# Reading a minibinder's interface with a PadR domain

The surface this binder covers combines short stretches of helix, a loop and the neighbouring strands, with aromatic, basic and acidic side chains on display. It belongs to a PadR N-terminal domain-containing transcription regulator from Actinomycetes.

Target sequence: MREPTFLILTALARGPMHGYGIIGEVAELSGGRLAMRPGTLYGALDRLTDEGLVAADREEVVDGRLRRYYRLTDAGGETLATETERLRRNVEAATARLRDRAAGDRAAGDRAAGHRPAPGRNPLAAGGIA

Starting minibinder, 84 residues: SLIEELRERLSAEALSAFKRALRAFAERHSGSGSGSVSYSEASAFASSFLARNGIRDEEIRDRILAILMEWDDNREEIERFLDQ

Predicted complex (target, then binder):
Amino acid sequence: MREPTFLILTALARGPMHGYGIIGEVAELSGGRLAMRPGTLYGALDRLTDEGLVAADREEVVDGRLRRYYRLTDAGGETLATETERLRRNVEAATARLRDRAAGDRAAGDRAAGHRPAPGRNPLAAGGIA
Amino acid sequence: SLIEELRERLSAEALSAFKRALRAFAERHSGSGSGSVSYSEASAFASSFLARNGIRDEEIRDRILAILMEWDDNREEIERFLDQ
């Protein structure tokens, strides 16, 4: 599952939302990394609706006007849960390997205490946890 | 607003063409029932308008899509725009 799709389903897991509300929530959930264009959002929502993972509904708002909301279906919730478990396992595996690598770097640094280069740490280890 | 953002990005000629196309769309949408604008309808309108006016700016396409997909939220602004 692509990250934008995952974050759309995640946004809807809290409750029904308007289209523009979903853009804002995806941006927040991604820490500002994902600023979806409206065309990309509505295209994704249309496909997710066709797949039965999302449903579009109408609800009365202000002044008796109907407004379009999107909500997660039961199938959408199950799909999100399955993908969440897959990602959780990947995160656990990466975390364990980064801890082992950092422990190895500390041990190597201790043995070479008088001769450390200026950067001191493997750039991948520095990027992986800090 | 989305319509004012379009006004800033379109030439006067393209803006007049947009108003004419939007008015015709609004008349067809009202006459065929009160359902919400579908993605298929909004996408077709945006693509057709861009093609007729030689516009390749995806931000213009995105704004037109948003106006149509959120028709009820933009209804007053659309009506004011069409009355001008």
């Amino acid at each position: 599952m692509r990250e934008p799709t995952f974050l759309i389903l995640t946004a809807l897991a809290r409750g029904p939302m308007h289209g523009y509300g979903i853009i804002g929530e995806v941006a927040e959930l991604s820490g500002g990394r994902l600023a979806m264009r409206p065309g990309t959002l509505y295209g994704a929502l249309d496909r997710l609706t066709d797949e039965g993972l999302v449903a579009a509904d109408r609800e009365e708002v202000v002044d008796g006007r109907l407004r379009r909301y999107y909500r997660l279906t039961d199938a959408g919730g199950e799909t999100l849960a399955t993908e969440t478990e897959r990602l959780r396992r990947n995160v656990e595996a990466a975390t364990a390997r980064l801890r082992d690598r950092a422990a190895g770097d500390r041990a190597a640094g201790d043995r070479a205490a008088g001769h450390r280069p200026a950067p001191g740490r493997n750039p991948l280890a520095a990027g992986g946890i800090a | 607003s989305l319509i004012e953002e379009l006004r800033e990005r379109l030439s006067a000629e393209a803006l007049s063409a947009f108003k004419r196309a939007l008015r015709a769309f609004a008349e067809r949408h009202s006459g065929s029932g009160s359902g919400s604008v579908s993605y298929s309808e909004a996408s077709a309108f945006a693509s057709s308008f861009l093609a007729r006016n030689g516009i390749r700016d995806e931000e213009i396409r995105d704004r037109i899509l948003a106006i149509l997909m959120e028709w009820d939220d933009n209804r007053e602004e659309i009506e004011r725009f069409l009355d001008q």

Every structure and binding outcome here is a computed prediction, with no laboratory measurement behind it. Each step mutates the current lead, meaning the best design so far, and is compared with it.

## Step 1: G31R, R63L and E70M

Are G31R, R63L and E70M together predicted to be deleterious to binding?

Yes, deleterious. The binder's Gly31, in a loop, and Arg63, in helix 4, have no steady target contact, while its Glu70 rests against and hydrogen-bonds to target Tyr42. Methionine cannot replace that polar group, but the variant has no reliable docked model, and no single mutation can be blamed.

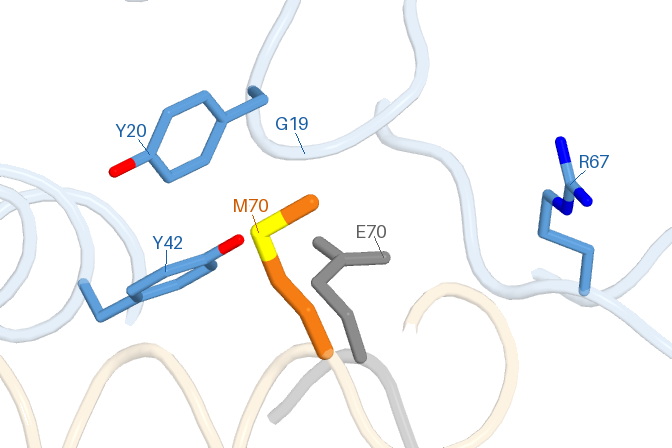
E70M near target Gly19, Tyr20, Tyr42 and Arg67, with the old side chain gray, the new one orange and target residues blue, as in all the close-ups. Dashes in these pictures mark polar contacts in a single prediction; only those that persist from model to model count as bonds in the text.

## Step 2: M69A and E70S

True or false: the M69A, E70S variant and the current lead are predicted to bind about equally?

False; the variant is predicted to bind far worse. The binder's Met69 and Glu70, both in helix 4, lie against target Tyr42. Shortening both plausibly leaves that ring uncovered, though the variant's placement is too uncertain to confirm it.

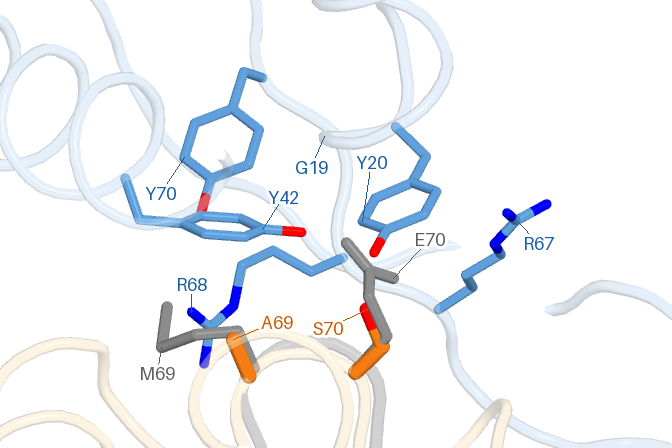
E70S and M69A laid onto the earlier pose, near target Tyr20, Tyr42, Arg67 and Arg68.

## Step 3: S36P, E58R and D72E

What would you expect S36P, E58R and D72E to do to binding, if anything?

Probably weaken it. The binder's loop residue Ser36 hydrogen-bonds to target Arg58 and Arg68, its Glu58 grazes target Arg37, and its Asp72 touches target Leu66. Proline removes a hydroxyl and arginine brings positive charge near positive charge. Either could hurt, but no dependable pose emerges.

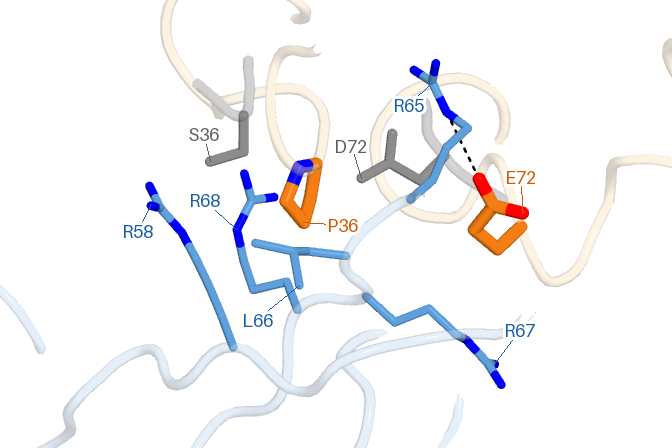
S36P and D72E near target Arg58, Leu66 and Arg68.

## Step 4: I55L and A66I

Are I55L and A66I deleterious to predicted binding?

No; the pair is advantageous and gives the new lead. In helix 4, the binder's Ala66 touches only target Pro38, whereas isoleucine also reaches Tyr20. Binder Glu58 gains contact and a backbone hydrogen bond with target Arg37, while binder Ser36 loses its bond to Arg68. Fuller nonpolar packing is a likely explanation, although I55L, in a loop without steady target contact, may contribute.

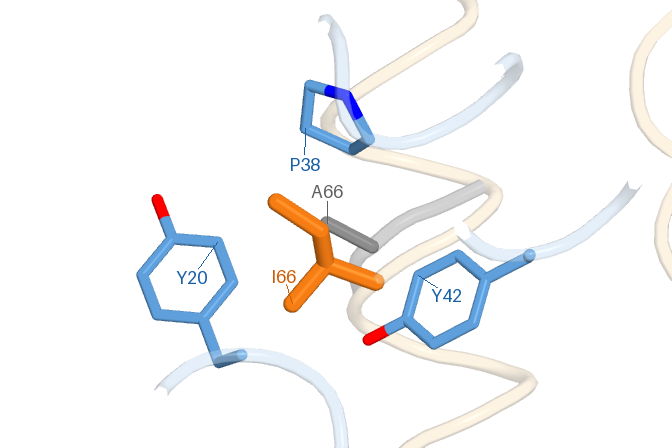
A66I near target Tyr20, Pro38 and Tyr42.

## Step 5: V37Q, E59G and I66W

True or false: with V37Q, E59G and I66W, predicted binding stays about the same?

False; it is worse. Binder Trp66 extends to target Gly19, Ile23 and Tyr42, but binder position 37 loses its backbone hydrogen bond to target Arg68, though Ser36 gains one. Binder residues 58 and 59 both lose touch with target Arg37. Broader contact at one position evidently does not ensure a better interface.

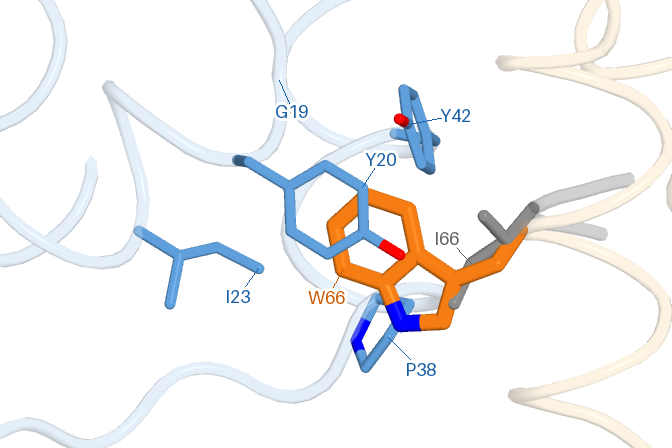
I66W among target Gly19, Tyr20, Ile23, Pro38 and Tyr42.

## Step 6: S34A and D72G

How would you expect S34A and D72G to affect binding strength?

Probably hardly at all, so the current lead stays. The binder's Ser34 gives up a backbone hydrogen bond to target Arg58. Its Asp72 loses a salt bridge to that arginine and contact with target Leu66, leaving a glycine that brushes Arg65. These contacts may be dispensable, or offset by binder Glu70 settling against target Tyr20.

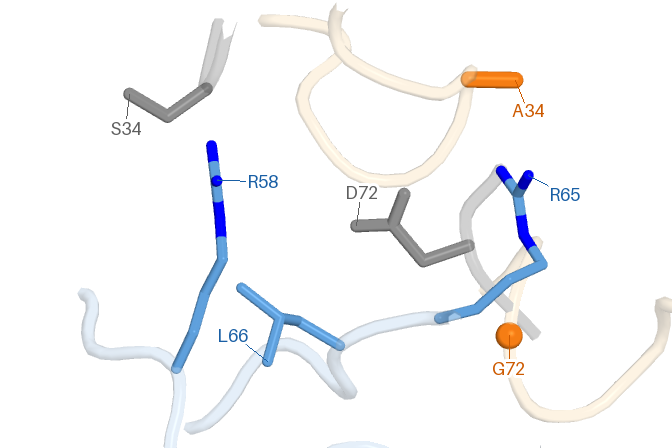
D72G and S34A near target Arg58, Arg65 and Leu66.

## Step 7: Y39T and E58Q

Do Y39T and E58Q harm predicted binding?

Yes, they do. The binder's Tyr39, in helix 3, covers target Tyr42, Gly43 and Asp46. Threonine still meets Tyr42 and hydrogen-bonds to Asp46, but misses Gly43. Binder Gln58 touches target Arg37 without the glutamate's salt bridge or backbone hydrogen bond. The lost ring, the lost charge or both could be responsible.

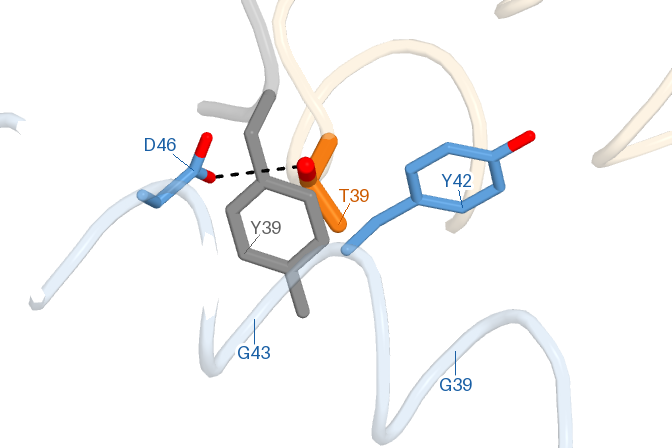
Y39T near target Gly39, Tyr42, Gly43 and Asp46.

## Step 8: E58F

True or false: the E58F variant and the current lead have similar predicted binding?

False; the variant is far worse. The binder's Glu58, in helix 4, holds target Arg37 through a salt bridge and a backbone hydrogen bond. Phenylalanine is bulky and uncharged, and the variant cannot be placed with confidence. This lone mutation suggests that the acid matters here.

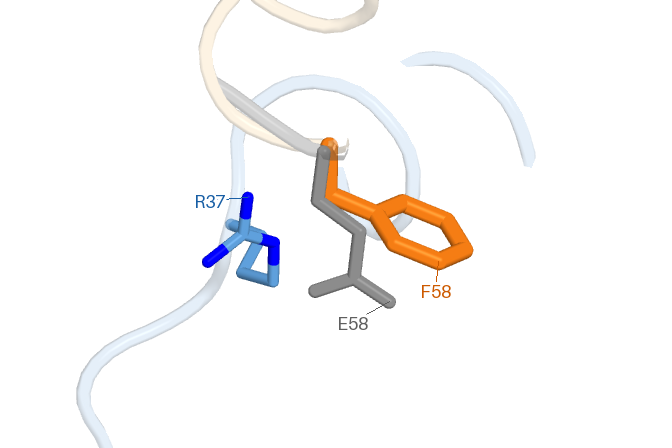
E58F laid onto the earlier pose, beside target Arg37.

## Step 9: E70D

What, if anything, should E70D do to the strength of binding?

Probably nothing, and it is not kept. Binder Asp70 retains the hydrogen bond to target Tyr42 and adds one to the backbone of Tyr20. Elsewhere, binder Gly35, Leu65 and Met69 gain contacts while Asp72 and Asp73 lose some. The shorter carboxylate appears to do the same job.

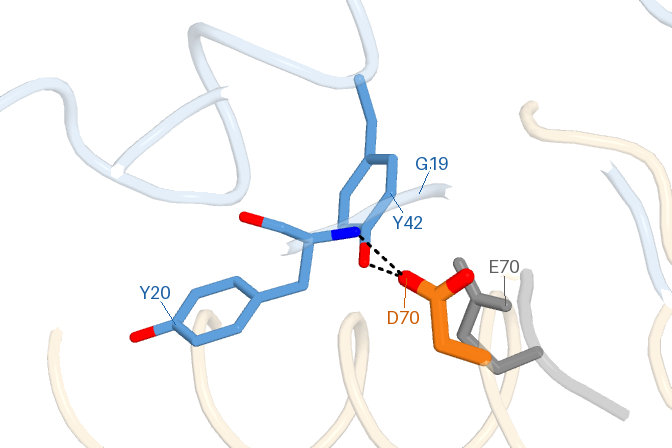
E70D near target Gly19, Tyr20 and Tyr42.

## Step 10: S36L

Is S36L predicted to be deleterious?

No; it is advantageous and becomes the current lead. The binder's Ser36 only skims target Arg58 and Arg68, whereas leucine nestles against both. Arginine has a hydrocarbon stem beneath its charged tip, which may explain why a nonpolar residue suits these strands.

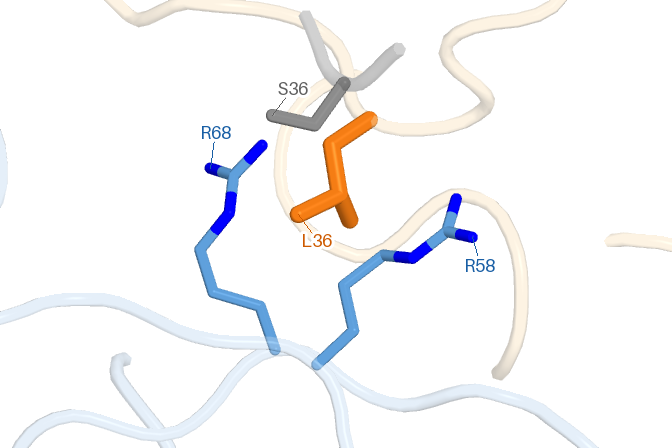
S36L beside target Arg58 and Arg68.

## Step 11: E70M

True or false: E70M alone leaves predicted binding about equal to the current lead's?

False; it is far worse. Binder Met70 still leans on target Tyr20 but lacks the glutamate's hydrogen bonds to the Tyr20 backbone and to Tyr42. Binder Asp62 also loses packing with target Arg37. Since aspartate is tolerated at position 70, the carboxylate seems to matter more than length.

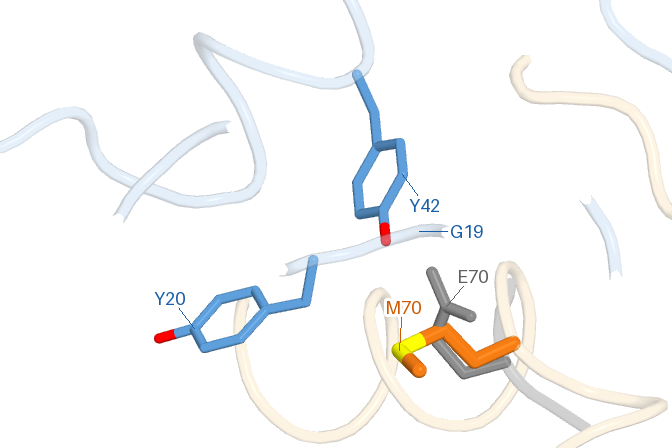
E70M near target Gly19, Tyr20 and Tyr42.

## Step 12: V37D, I66L and E70F

What effect on binding would you expect from V37D, I66L and E70F?

Probably a large weakening. The binder's Val37 bonds through its backbone to target Arg68, and its Ile66 fits against target Tyr20 and Pro38. Both change as position 70 again loses its carboxylate. That loss is a reasonable suspect, but the model gives no trustworthy arrangement to inspect.

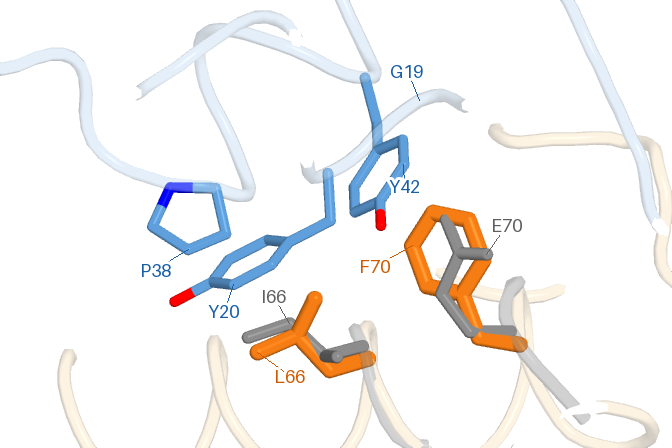
E70F and I66L laid onto the earlier pose, near target Tyr20, Pro38 and Tyr42.

## Step 13: V37Y, Y39F and S40R

Are V37Y, Y39F and S40R expected to be deleterious to binding?

No; they are advantageous and all carry forward. Binder Tyr37 keeps the backbone bond to target Arg68, and binder Phe39 still covers target Tyr42, Gly43 and Asp46. In helix 3, binder Arg40 forms salt bridges with target Asp46 and Asp50, where serine had no steady contact. Binder Leu36, Leu65 and Asp72 also gain packing. The charge pairing is an appealing explanation, but it is not tested alone.

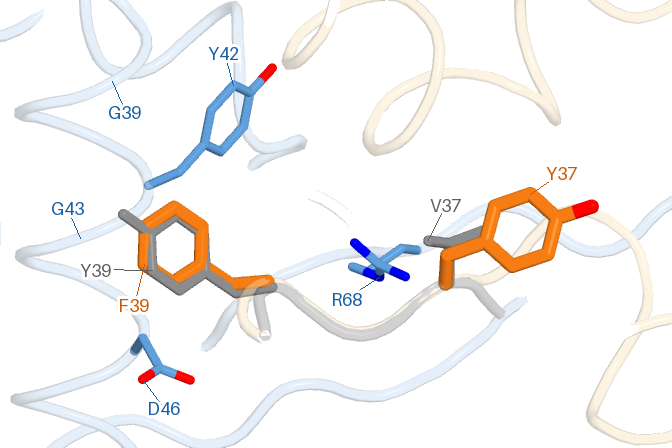
Y39F and V37Y near target Tyr42, Gly43, Asp46 and Arg68.

## Step 14: D62N

True or false: the D62N variant is predicted to bind about as well as the current lead?

False; it does far worse. The binder's Asp62, in helix 4, touches target Arg37 and Pro38, forms a salt bridge with Arg37 and hydrogen-bonds to the Gly39 backbone. Asparagine retains only Pro38, and binder Leu65 and Asp72 also lose contacts. With size nearly unchanged, the missing charge is the likely cause.

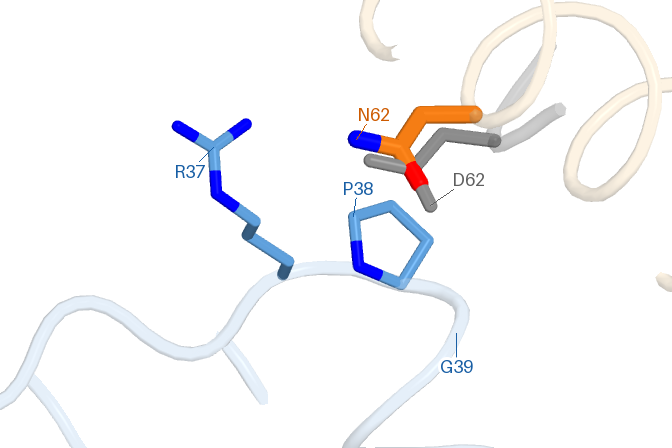
D62N near target Arg37, Pro38 and Gly39.

## Step 15: E58K and D62N

What would you expect E58K with D62N to do to binding?

Probably weaken it greatly. The binder's Glu58 and Asp62 both pair with target Arg37. These mutations reverse one charge and remove the other, and no credible pose results. D62N is already very costly, so the lysine's share is unclear.

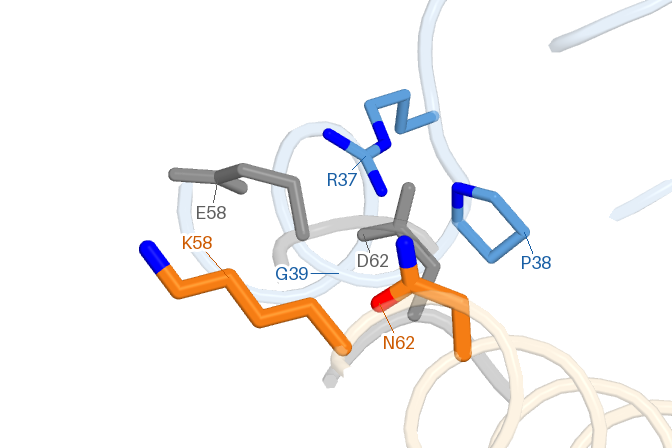
D62N and E58K near target Arg37, Pro38 and Gly39.

## Step 16: D62N, I66A and D72G

Are D62N, I66A and D72G deleterious to modelled binding?

Yes, severely. Besides losing the acid at 62, the binder gives up the isoleucine against target Tyr20 and Pro38, and the Asp72 side chain beside target Arg67 and Arg68. The variant's position is unresolved, and D62N alone could account for the drop.

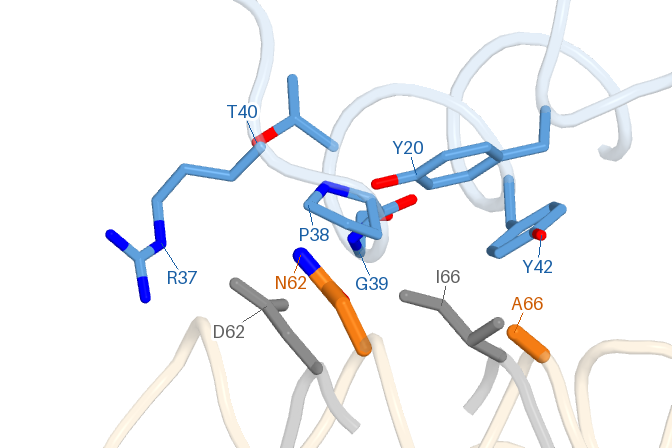
D62N and I66A laid onto the earlier pose, near target Tyr20, Arg37, Pro38 and Tyr42.

## Step 17: F81R

True or false: F81R and the current lead are about equal in predicted binding?

False; the variant is worse. Binder position 81, late in helix 4, has no steady target contact either way, so direct contacts offer no explanation. Binder Arg40 loses target Asp50 and binder Asp62 loosens from target Arg37 and Gly39, while binder Glu70 gains Gly19 and Arg67. The phenylalanine may support the binder's own fold.

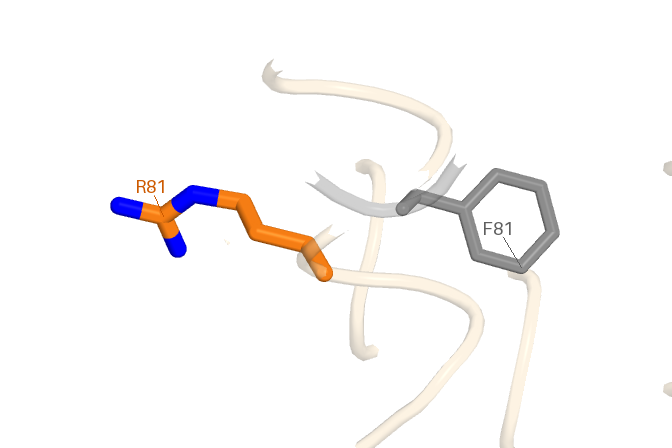
F81R with the old binder laid onto the new pose and no target residue close enough to draw.

## Step 18: E59D and D62N

How should E59D with D62N change binding strength, if at all?

Probably weaken it. The binder's Glu59 forms a salt bridge with target Arg37, which the shorter aspartate fails to keep. Binder Asn62 also loses Arg37, though it retains target Pro38 and the Gly39 hydrogen bond. That surviving bond may be why the penalty is milder than for D62N alone.

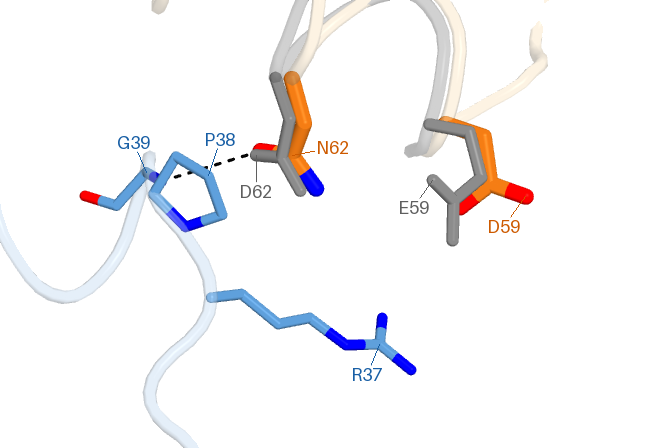
D62N and E59D near target Arg37, Pro38 and Gly39.

## Step 19: E70M

Is E70M predicted to be deleterious in the current lead, which now carries V37Y, Y39F and S40R?

Yes, strongly. Binder Met70 again touches target Tyr20 without hydrogen-bonding to its backbone or to Tyr42. Binder Leu65 slips off Tyr42, and a new backbone bond from binder Leu36 to target Arg68 apparently cannot compensate.

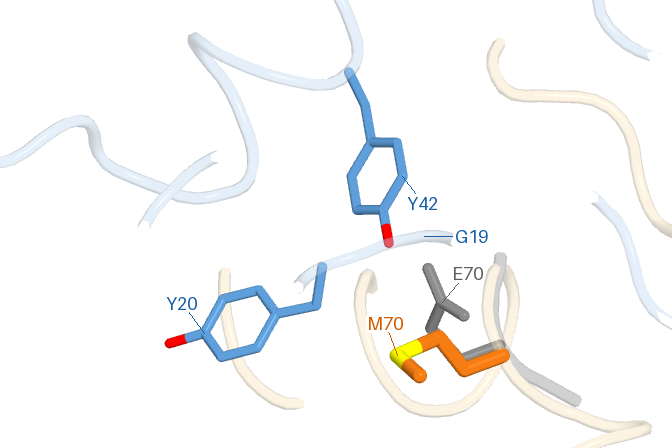
E70M beside target Gly19, Tyr20 and Tyr42.

## What this target wants from a binder

The best design comes from step 13 and carries S36L, V37Y, Y39F, S40R, I55L and A66I. It is predicted to bind far better than the starting design, with a confidently modelled interface.

Final sequence: SLIEELRERLSAEALSAFKRALRAFAERHSGSGSGLYSFREASAFASSFLARNGLRDEEIRDRILIILMEWDDNREEIERFLDQ

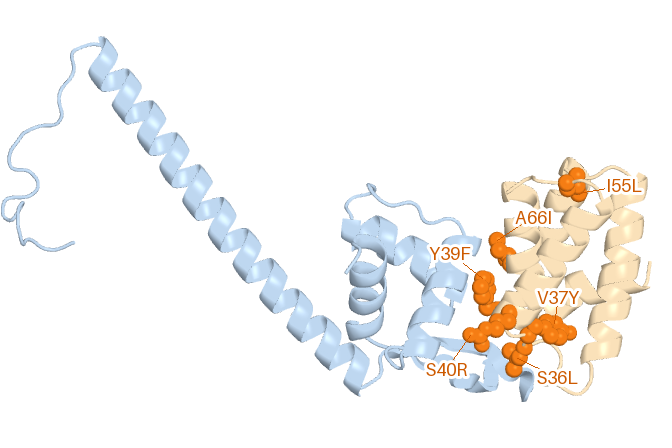
The final complex, with the target pale blue, the binder pale orange and side chains that differ from the start as orange spheres.

The predictions favor acids along the binder's helix 4. Glu58 and Asp62, joined by Glu59, surround target Arg37, while glutamate or aspartate at binder position 70 hydrogen-bonds to target Tyr42 and the Tyr20 backbone.

They also favor nonpolar packing, with binder Leu36 against the target's strands. Less certainly, because these arrive alongside other mutations, they favor binder Ile66 against target Tyr20 and Pro38, an aromatic ring at binder 39 over target Tyr42 and Gly43, and binder Arg40 facing target Asp46 and Asp50. The binder's Leu65 and Met69 further cover Tyr42, and its position 37 holds target Arg68 through the backbone.

The predictions argue against removing the carboxylate at binder 58, 62 or 70, even for a similarly sized side chain, and against replacing binder Phe81 with arginine, although it makes no steady contact with the target.